The target was a ubiquitin-like domain-containing protein.

Target sequence: MFEEDEFDEDLEDVAEKTPSISAKTPIPPPVVKGKKINLFFMSTIGPGEKKEKLGINTGNRVGDIKTTVGNLFGLNSPDFHLSYGGVTMDEANPLQDYDVGDGDTVLLIPASTAG

Starting minibinder sequence: SSPRIERLFERLIRILKELERENPDYRRILRALYYYVLQTYEYDRRRGRFSRRTLRRAIRTILRIAKRFGIYKVVYERFRDILREANQ

Computed backbone of the complex, before any changes:
């Protein structure tokens, strides 16, 4: 009971406290041709546990996505990596270099070296 | 091969959940590592391939993060046997 309640309360609190900000143009234009998809971004290391949905173009540069995501999660870009399938994403690459698709969840994990 | 590596992943996931319960001061970081390994496991599971290389890389990533946050010894002591078996 307490473990489930504590876990559920953490998730509920994170979800309630996370404002849903419709992105107008928070991410710079794509650097290559891509497709529009929706991704969930999830973190347990910022203020509260959060999960946010964002519309992304797969041609967007990972570094640009990290800046927007960092602002939403209260994290500085150097302090975390974006991860999917056990692979941490290189900031210089477009998102489409990685095997993510519409509706997938990308994790924010702590960087192994802090700035 | 693959069934052996799958069981090592499952042990790793279980250990991280135990560490989170045992170390509430580091809950945020240990949950991040738990979700990281879980996502890695589910990715390999969907593809039907549990890779020793992927497991070893995940363990190295976890240990580097644990070192940054001052919990390397705690995490390494619990991972030692898995790491040895993954090198086999």
């Amino acid at each position: 009971m307490f473990e489930e309640d504590e876990f559920d309360e953490d998730l509920e609190d994170v979800a309630e406290k996370t404002p849903s900000i419709s992105a107008k143009t928070p991410i710079p234009p794509p650097v290559v041709k891509g497709k529009k998809i929706n991704l969930f971004f999830m973190s347990t290391i910022g203020p509260g546990e959060k999960k946010e949905k964002l519309g992304i173009n797969t041609g967007n540069r990972v570094g640009d996505i990290k800046t927007t995501v960092g602002n939403l999660f209260g994290l500085n870009s150097p302090d975390f990596h974006l991860s999917y399938g056990g692979v941490t994403m290189d900031e210089a690459n477009p998102l489409q270099d990685y095997d993510v698709g519409d509706g997938d969840t990308v994790l924010l994990i702590p960087a192994s070296t802090a700035g | 091969s693959s069934p052996r590596i799958e069981r090592l992943f499952e042990r790793l996931i279980r250990i991280l959940k135990e560490l989170e319960r045992e170390n509430p001061d580091y809950r945020r970081i240990l949950r991040a590592l738990y979700y990281y390994v879980l996502q890695t496991y589910e990715y390999d599971r969907r593809r039907g391939r549990f890779s020793r290389r992927t497991l070893r890389r995940a363990i190295r990533t976890i240990l580097r993060i644990a070192k940054r946050f001052g919990i390397y010894k705690v995490v390494y002591e619990r991972f030692r046997d898995i790491l040895r078996e993954a090198n086999q």

Binding was never measured, and every structure and outcome described here is a computed prediction.

Trial 1 made the mutation Q39N in helix 2 of the binder. The glutamine had rested against target Y84 and L107 and hydrogen-bonded to the backbone of G85 and T105. The variant ranked far worse than the starting design, which remained the reference, the best design so far. It could not be placed reliably on the target. Asparagine is one methylene shorter, so in this setting its amide may have fallen short of those backbone groups.

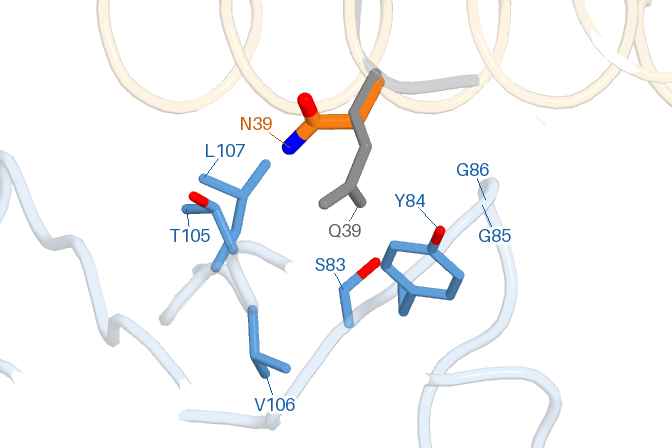
Q39N overlaid on the earlier pose near target G85, T105 and L107, with the old side chain gray, the new one orange and target residues blue. Throughout, dashed lines are the polar contacts of just the one model drawn; the description keeps to bonds found in a majority of the models.

Trial 2 combined A32G/Y43V/R68Q. Binder A32 had touched target P110 and made a backbone hydrogen bond with T44. Binder Y43 had lain against target Y84 and G85 and bonded to D99, while R68 had reached the target's A111 backbone and A114. The predicted effect was positive, and this became the reference. V43 and Q68 kept the contacts with Y84, G85 and A111, whereas G32 only grazed T44. Binder R28, R31 and Y35 lost contacts with target T44, as binder T40 met target G85 and binder R64 bonded to the P110 backbone. The binder may have settled into a better seat, though no single mutation could be credited.

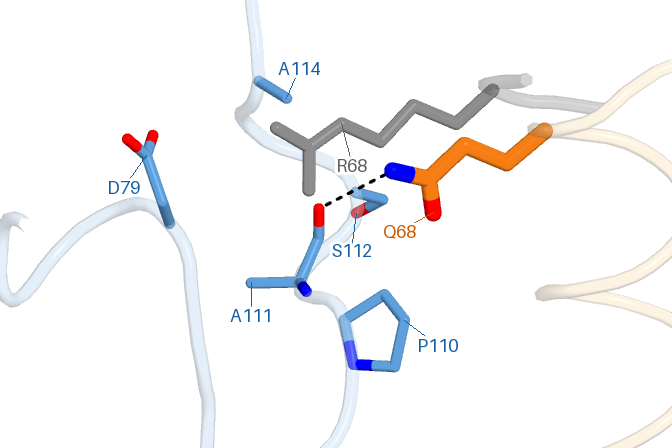
Binder R68Q beside target P110, A111 and A114.

Trial 3 introduced R57D in helix 3, where the arginine had leaned on target V87. By the model, the variant was far less likely to bind, and no dependable complex emerged. The target is rich in acidic residues, so replacing a long cationic side chain with a short anionic one plausibly added repulsion.

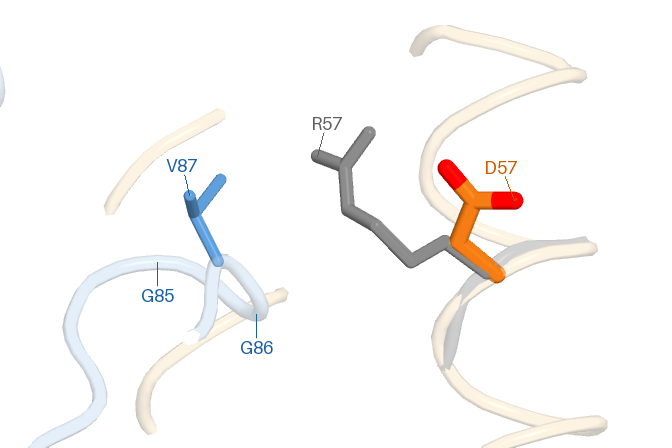
Binder R57D overlaid on the earlier pose, with target G85, G86 and V87.

Trial 4 applied R28E/Y36F/Q39N/R47K along helix 2. Binder R28 had skimmed the target loop from T44 to P47, and Y36 had touched target G86 and I109, with a hydrogen bond to the G86 backbone. Q39 had held its original contacts, and binder R47 had formed a salt bridge with target D99. The combination was superior by the score and became the reference. F36 gave up the hydrogen bond but added target L107 to its packing, while E28 and K47 made only glancing contact. N39 bonded to the backbone of both G85 and T105. A mutation that had been very harmful alone was thus accommodated here, perhaps because the surrounding changes let the helix sit closer.

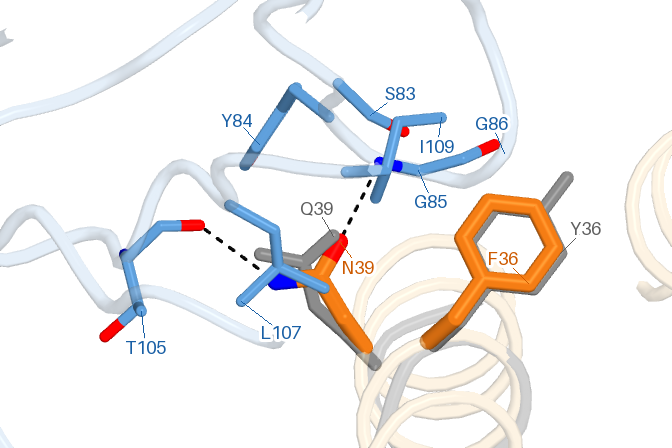
Binder Q39N and Y36F among target G85, G86, T105, L107 and I109.

Trial 5 tested V37A, at a helix 2 position with no persistent target contact. The ranking was essentially unchanged, and the reference was kept. Alanine also stayed out of the interface, which probably explained the tolerance. Binder R57 exchanged its contact with target V87 for a hydrogen bond to the G86 backbone.

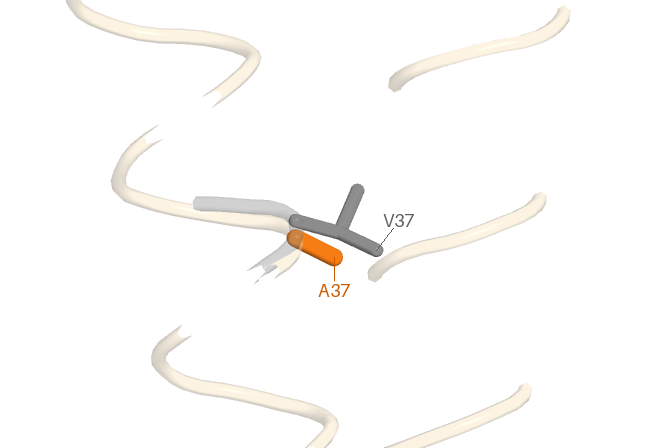
Binder V37A, with no target residue near enough to be drawn.

Trial 6 made N39M/T40D/R53Y/R57E. Binder N39 had bonded to the target backbone at G85 and T105, and T40 had covered G85 and G86, bonding to the latter. R57 had touched target V87, and R53 had lacked a regular partner. The variant was far inferior by the score and had no credible placement. Methionine cannot reproduce an amide's hydrogen bonds, and the new carboxylates may have been repelled by the acidic target, but these effects were not separated.

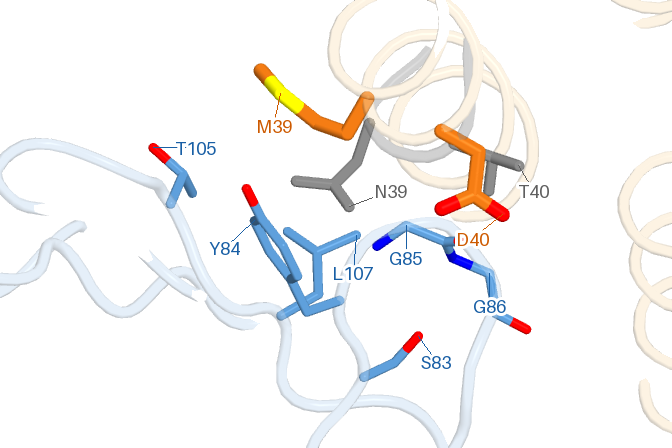
Binder N39M and T40D overlaid on the earlier pose, near target G85, G86 and T105.

Trial 7 brought together G32L/F36Y/G48R. Binder G32 had brushed target T44, F36 had sat against target G86, L107 and I109, and the binder's loop residue G48 had made no lasting contact. The predicted effect was neutral, so the reference stood. L32 made a backbone hydrogen bond with target T44 and reached I45, I109 and P110. Y36 recovered the bond to G86 but left L107 and I109. Gains at one position may have offset losses at the other.

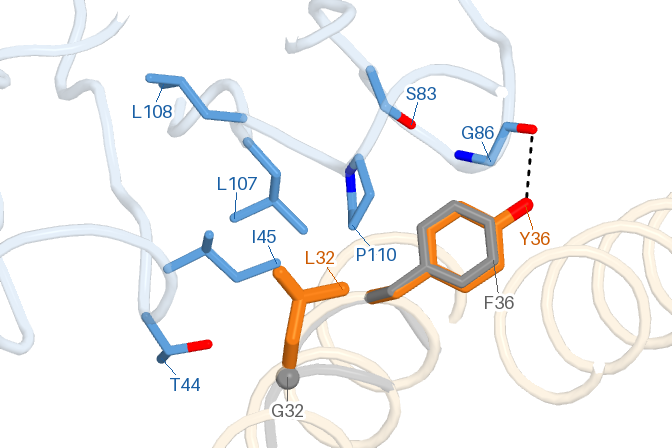
Binder F36Y and G32L with target T44, I45, G86, L107 and P110.

Trial 8 made F36H alone, replacing the phenyl ring that spanned target G86, L107 and I109. This mutation was expected to hurt greatly. Histidine retained only G86, and binder R64, I65 and Q68 lost contacts with target P110 and A111, although a few contacts formed elsewhere. A smaller, polar ring was probably a poor match for the aliphatic side chains of the target strand, and its effect seemed to extend to helix 3.

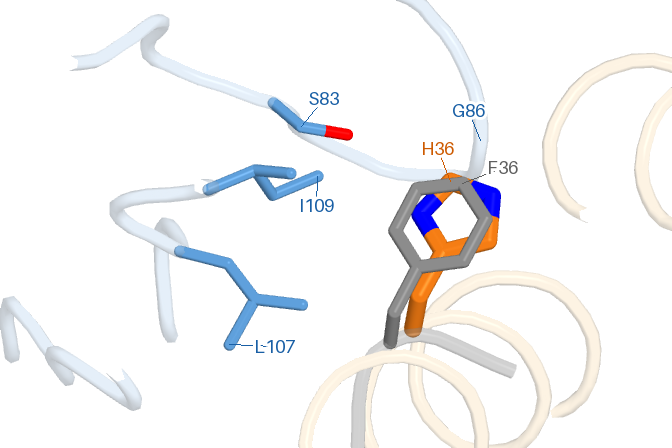
Binder F36H facing target S83, G86, L107 and I109.

Trial 9 combined Y35S/V43M/R57K/T61I. Binder Y35 had lain on target M42, V43 on Y84 and G85, and R57 on V87, while T61 had just reached target I109. The design ranked far worse, and its position on the target was unresolved. Removing the aromatic ring from the methionine was one plausible cause, but any of the other mutations could have contributed.

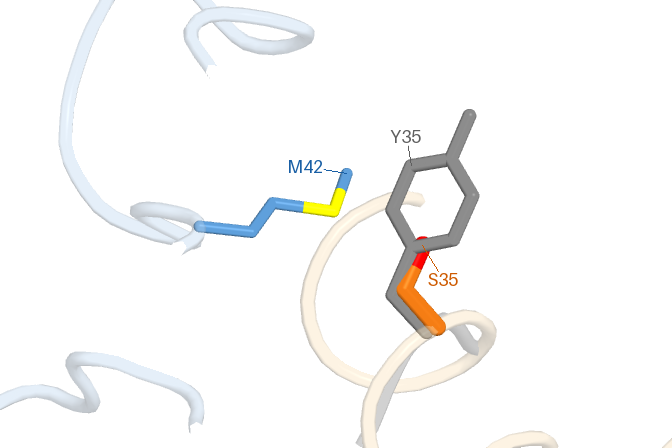
Binder Y35S overlaid on the earlier pose beside target M42.

Trial 10 tested Y35L/N39F/V74I. Binder Y35 had contacted target M42 and N39 had bonded to the G85 and T105 backbone, whereas V74, in helix 4, had no stable target contact. The predicted effect was strongly negative. L35 touched target E49 instead, F39 rested on target M42, T105 and L107, and I74 remained uninvolved. Nonpolar packing at position 39 apparently did not make up for the lost hydrogen bonds, though the change at 35 may also have mattered.

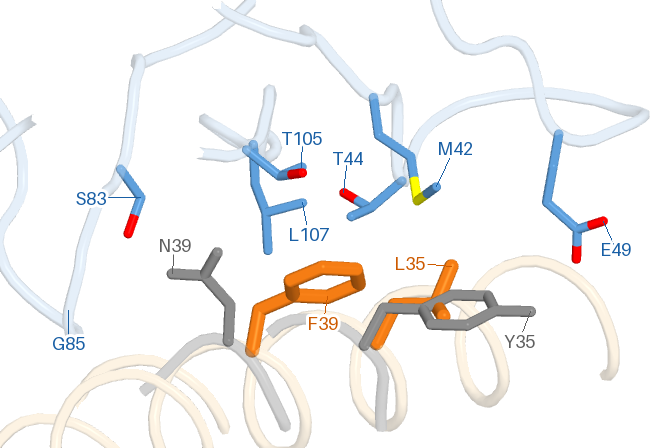
Binder N39F and Y35L with target M42, E49, G85, T105 and L107.

Trial 11 reversed a charge with R53E, at a helix 3 position that had no consistent partner on the target. By the model, binding was about as likely as before, and the reference was retained. The glutamate found no partner either, and binder R57 lost its contact with target V87. An added negative charge therefore seemed tolerable outside the interface.

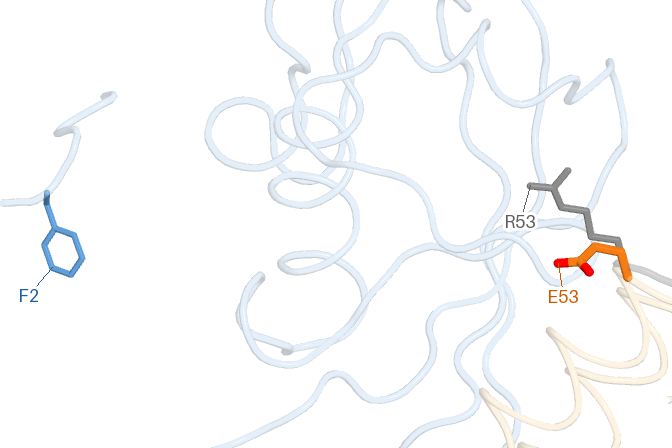
Binder R53E with target F2.

Trial 12 applied E28L/R53Y/R64W. Binder E28 had grazed target G46, R53 had been unengaged, and R64 had hydrogen-bonded to the backbone of target P110. The result was far inferior by the score. L28 scarcely met the target and Y53 stayed free, while W64 spread over target P110, A111 and S112. Binder K47 and R57 gained backbone bonds, but Q68 lost its bond to A111 and F36 parted from I109. The bulky indole may have disturbed the polar contacts around P110.

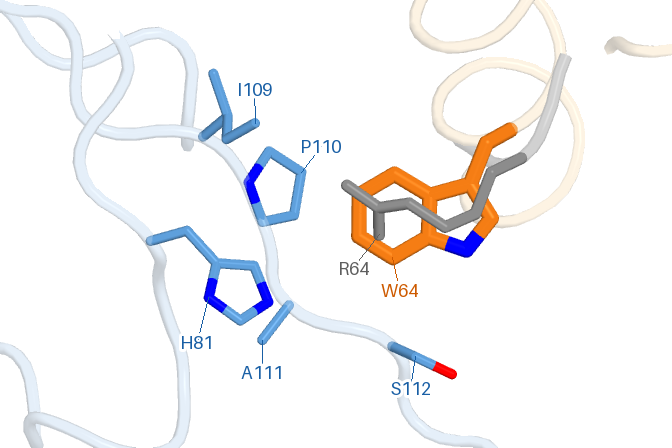
Binder R64W beside target P110, A111 and S112.

Trial 13 made R53Y by itself, again replacing the unengaged arginine. It ranked about level with the reference and was not carried forward. The tyrosine formed no lasting contact, and binder R57 shifted from target V87 to the G86 backbone. This suggested that the loss in the preceding trial arose from R64W, E28L or the combination.

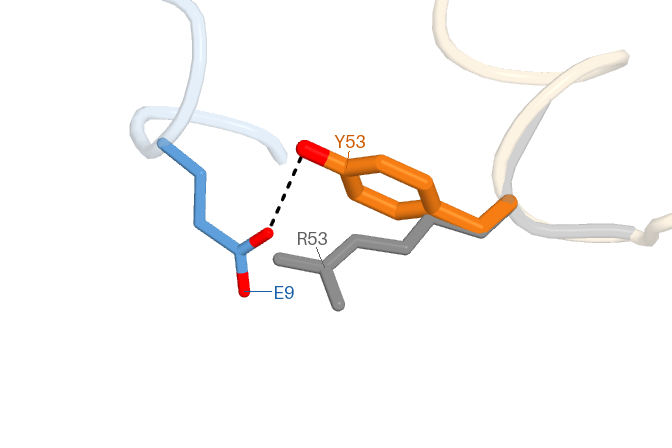
Binder R53Y near target E9, with the old binder overlaid on the new pose.

Trial 14 introduced G32A/N39Q/R46D/R57Y. Binder G32 had lightly touched target T44, N39 had bonded to G85 and T105, R46 had formed a salt bridge with target D104, and R57 had lain on V87. The model made this variant far less likely to bind and gave it no reliable orientation. The first two mutations restored starting residues, albeit in a changed setting. R46D put a carboxylate where a cation had paired with D104, making repulsion a reasonable but unproven explanation.

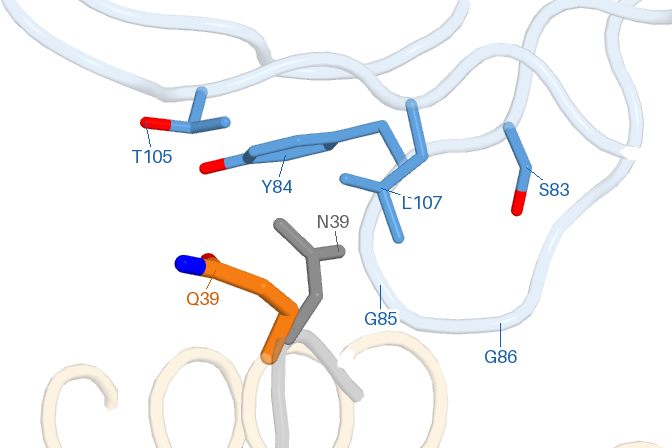
Binder N39Q overlaid on the earlier pose, with target Y84, G85, T105 and L107.

Trial 15 made D44N in helix 2, where the aspartate had formed no regular contact with the target. The mutation was expected to help, and the variant became the reference. N44 hydrogen-bonded to the backbone of target G85. Binder K47 gained contact with target Y84 and a bond to the D99 backbone, and binder R49 formed a salt bridge with D99, although F36 lost I109. Unlike aspartate, asparagine can donate a hydrogen bond to a carbonyl. Removing the charge may also have freed the nearby basic residues to engage the target.

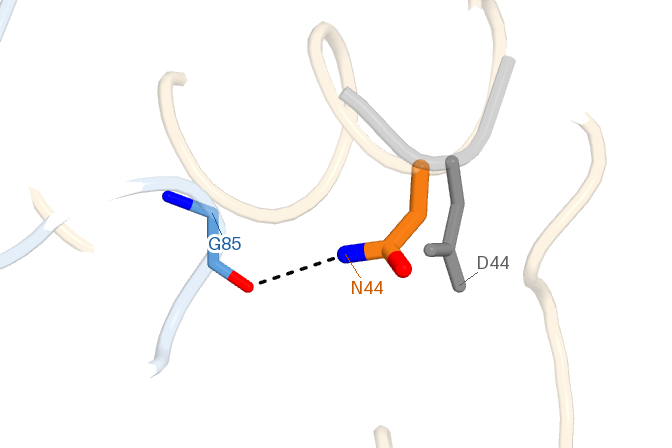
Binder D44N next to target G85.

Trial 16 combined Y35W/R49T/I65T/Q68W. Binder Y35 had touched target M42 and hydrogen-bonded to target E49, and binder R49 had paired with D99. In helix 3, I65 had covered target I109 and P110, and Q68 had bonded to the A111 backbone. The design ranked far worse, with no trustworthy complex to inspect. Larger rings, a lost charge and a diminished hydrophobic contact were all possible causes.

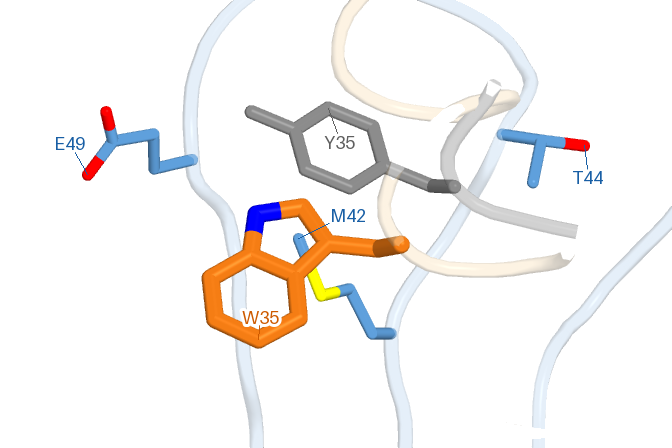
Binder Y35W with target M42, T44 and E49.

Trial 17 tested F36A/V43A/R49K/I65V. Binder F36 had rested on target G86 and L107, V43 on Y84 and G85, and I65 on I109 and P110, while R49 had bridged to D99. The predicted effect was strongly negative, and the binding mode was undetermined. Shortening three nonpolar side chains together probably removed too much buried surface, with F36A the largest truncation.

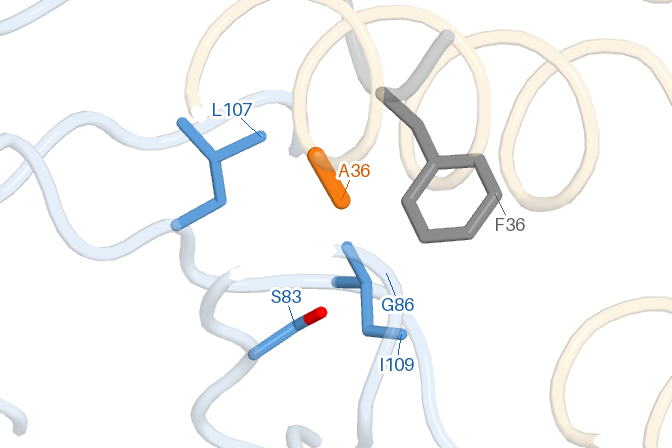
Binder F36A with target S83, G86, L107 and I109.

The best design overall was that of trial 15, which carried R28E/A32G/Y36F/Q39N/Y43V/D44N/R47K/R68Q. It ranked far better than the starting design, and its interface was predicted with confidence.

Final sequence: SSPRIERLFERLIRILKELERENPDYREILRGLYYFVLNTYEVNRRKGRFSRRTLRRAIRTILRIAKQFGIYKVVYERFRDILREANQ

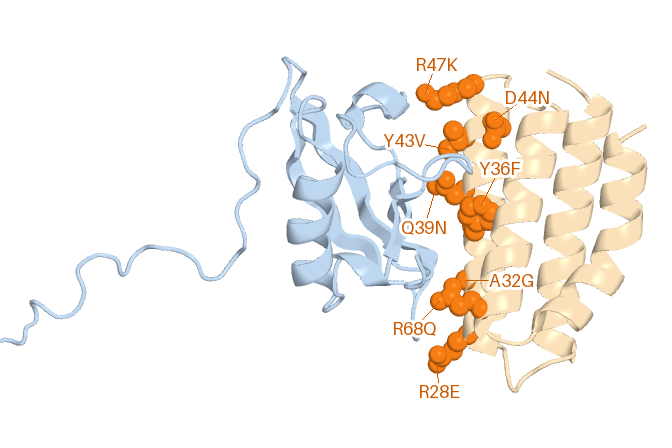
The final complex, with the target pale blue, the binder pale orange and side chains that differ from the start as orange spheres.

The predictions favored a binder whose helix 2 met the exposed target backbone at G85, G86 and T105 with short, neutral hydrogen-bonding groups: N39, T40 and N44. Of these, only N44 was shown to help in isolation, and the fit of N39 depended on its setting. Around them the preferred side chains were aromatic or aliphatic, with binder Y35 on target M42, F36 on G86 and L107, V43 on Y84, and I65 and F69 on P110. At the edges, the best model placed basic residues at binder 46, 47 and 49 opposite target D104 and D99, and hydrogen-bond donors at 64 and 68 against the P110 and A111 backbone.

The predictions disfavored histidine at binder position 36 and aspartate at 57, and every variant lacking R57 ranked far worse. On the weaker evidence of combined mutations, they also argued against nonpolar residues at 39, acids at 40 or 46, tryptophan at 64, replacement of Y35 and trimming of the hydrophobic contacts. Binder positions 37 and 53, which had no persistent partner on the target, accepted the single mutations tried with little predicted effect.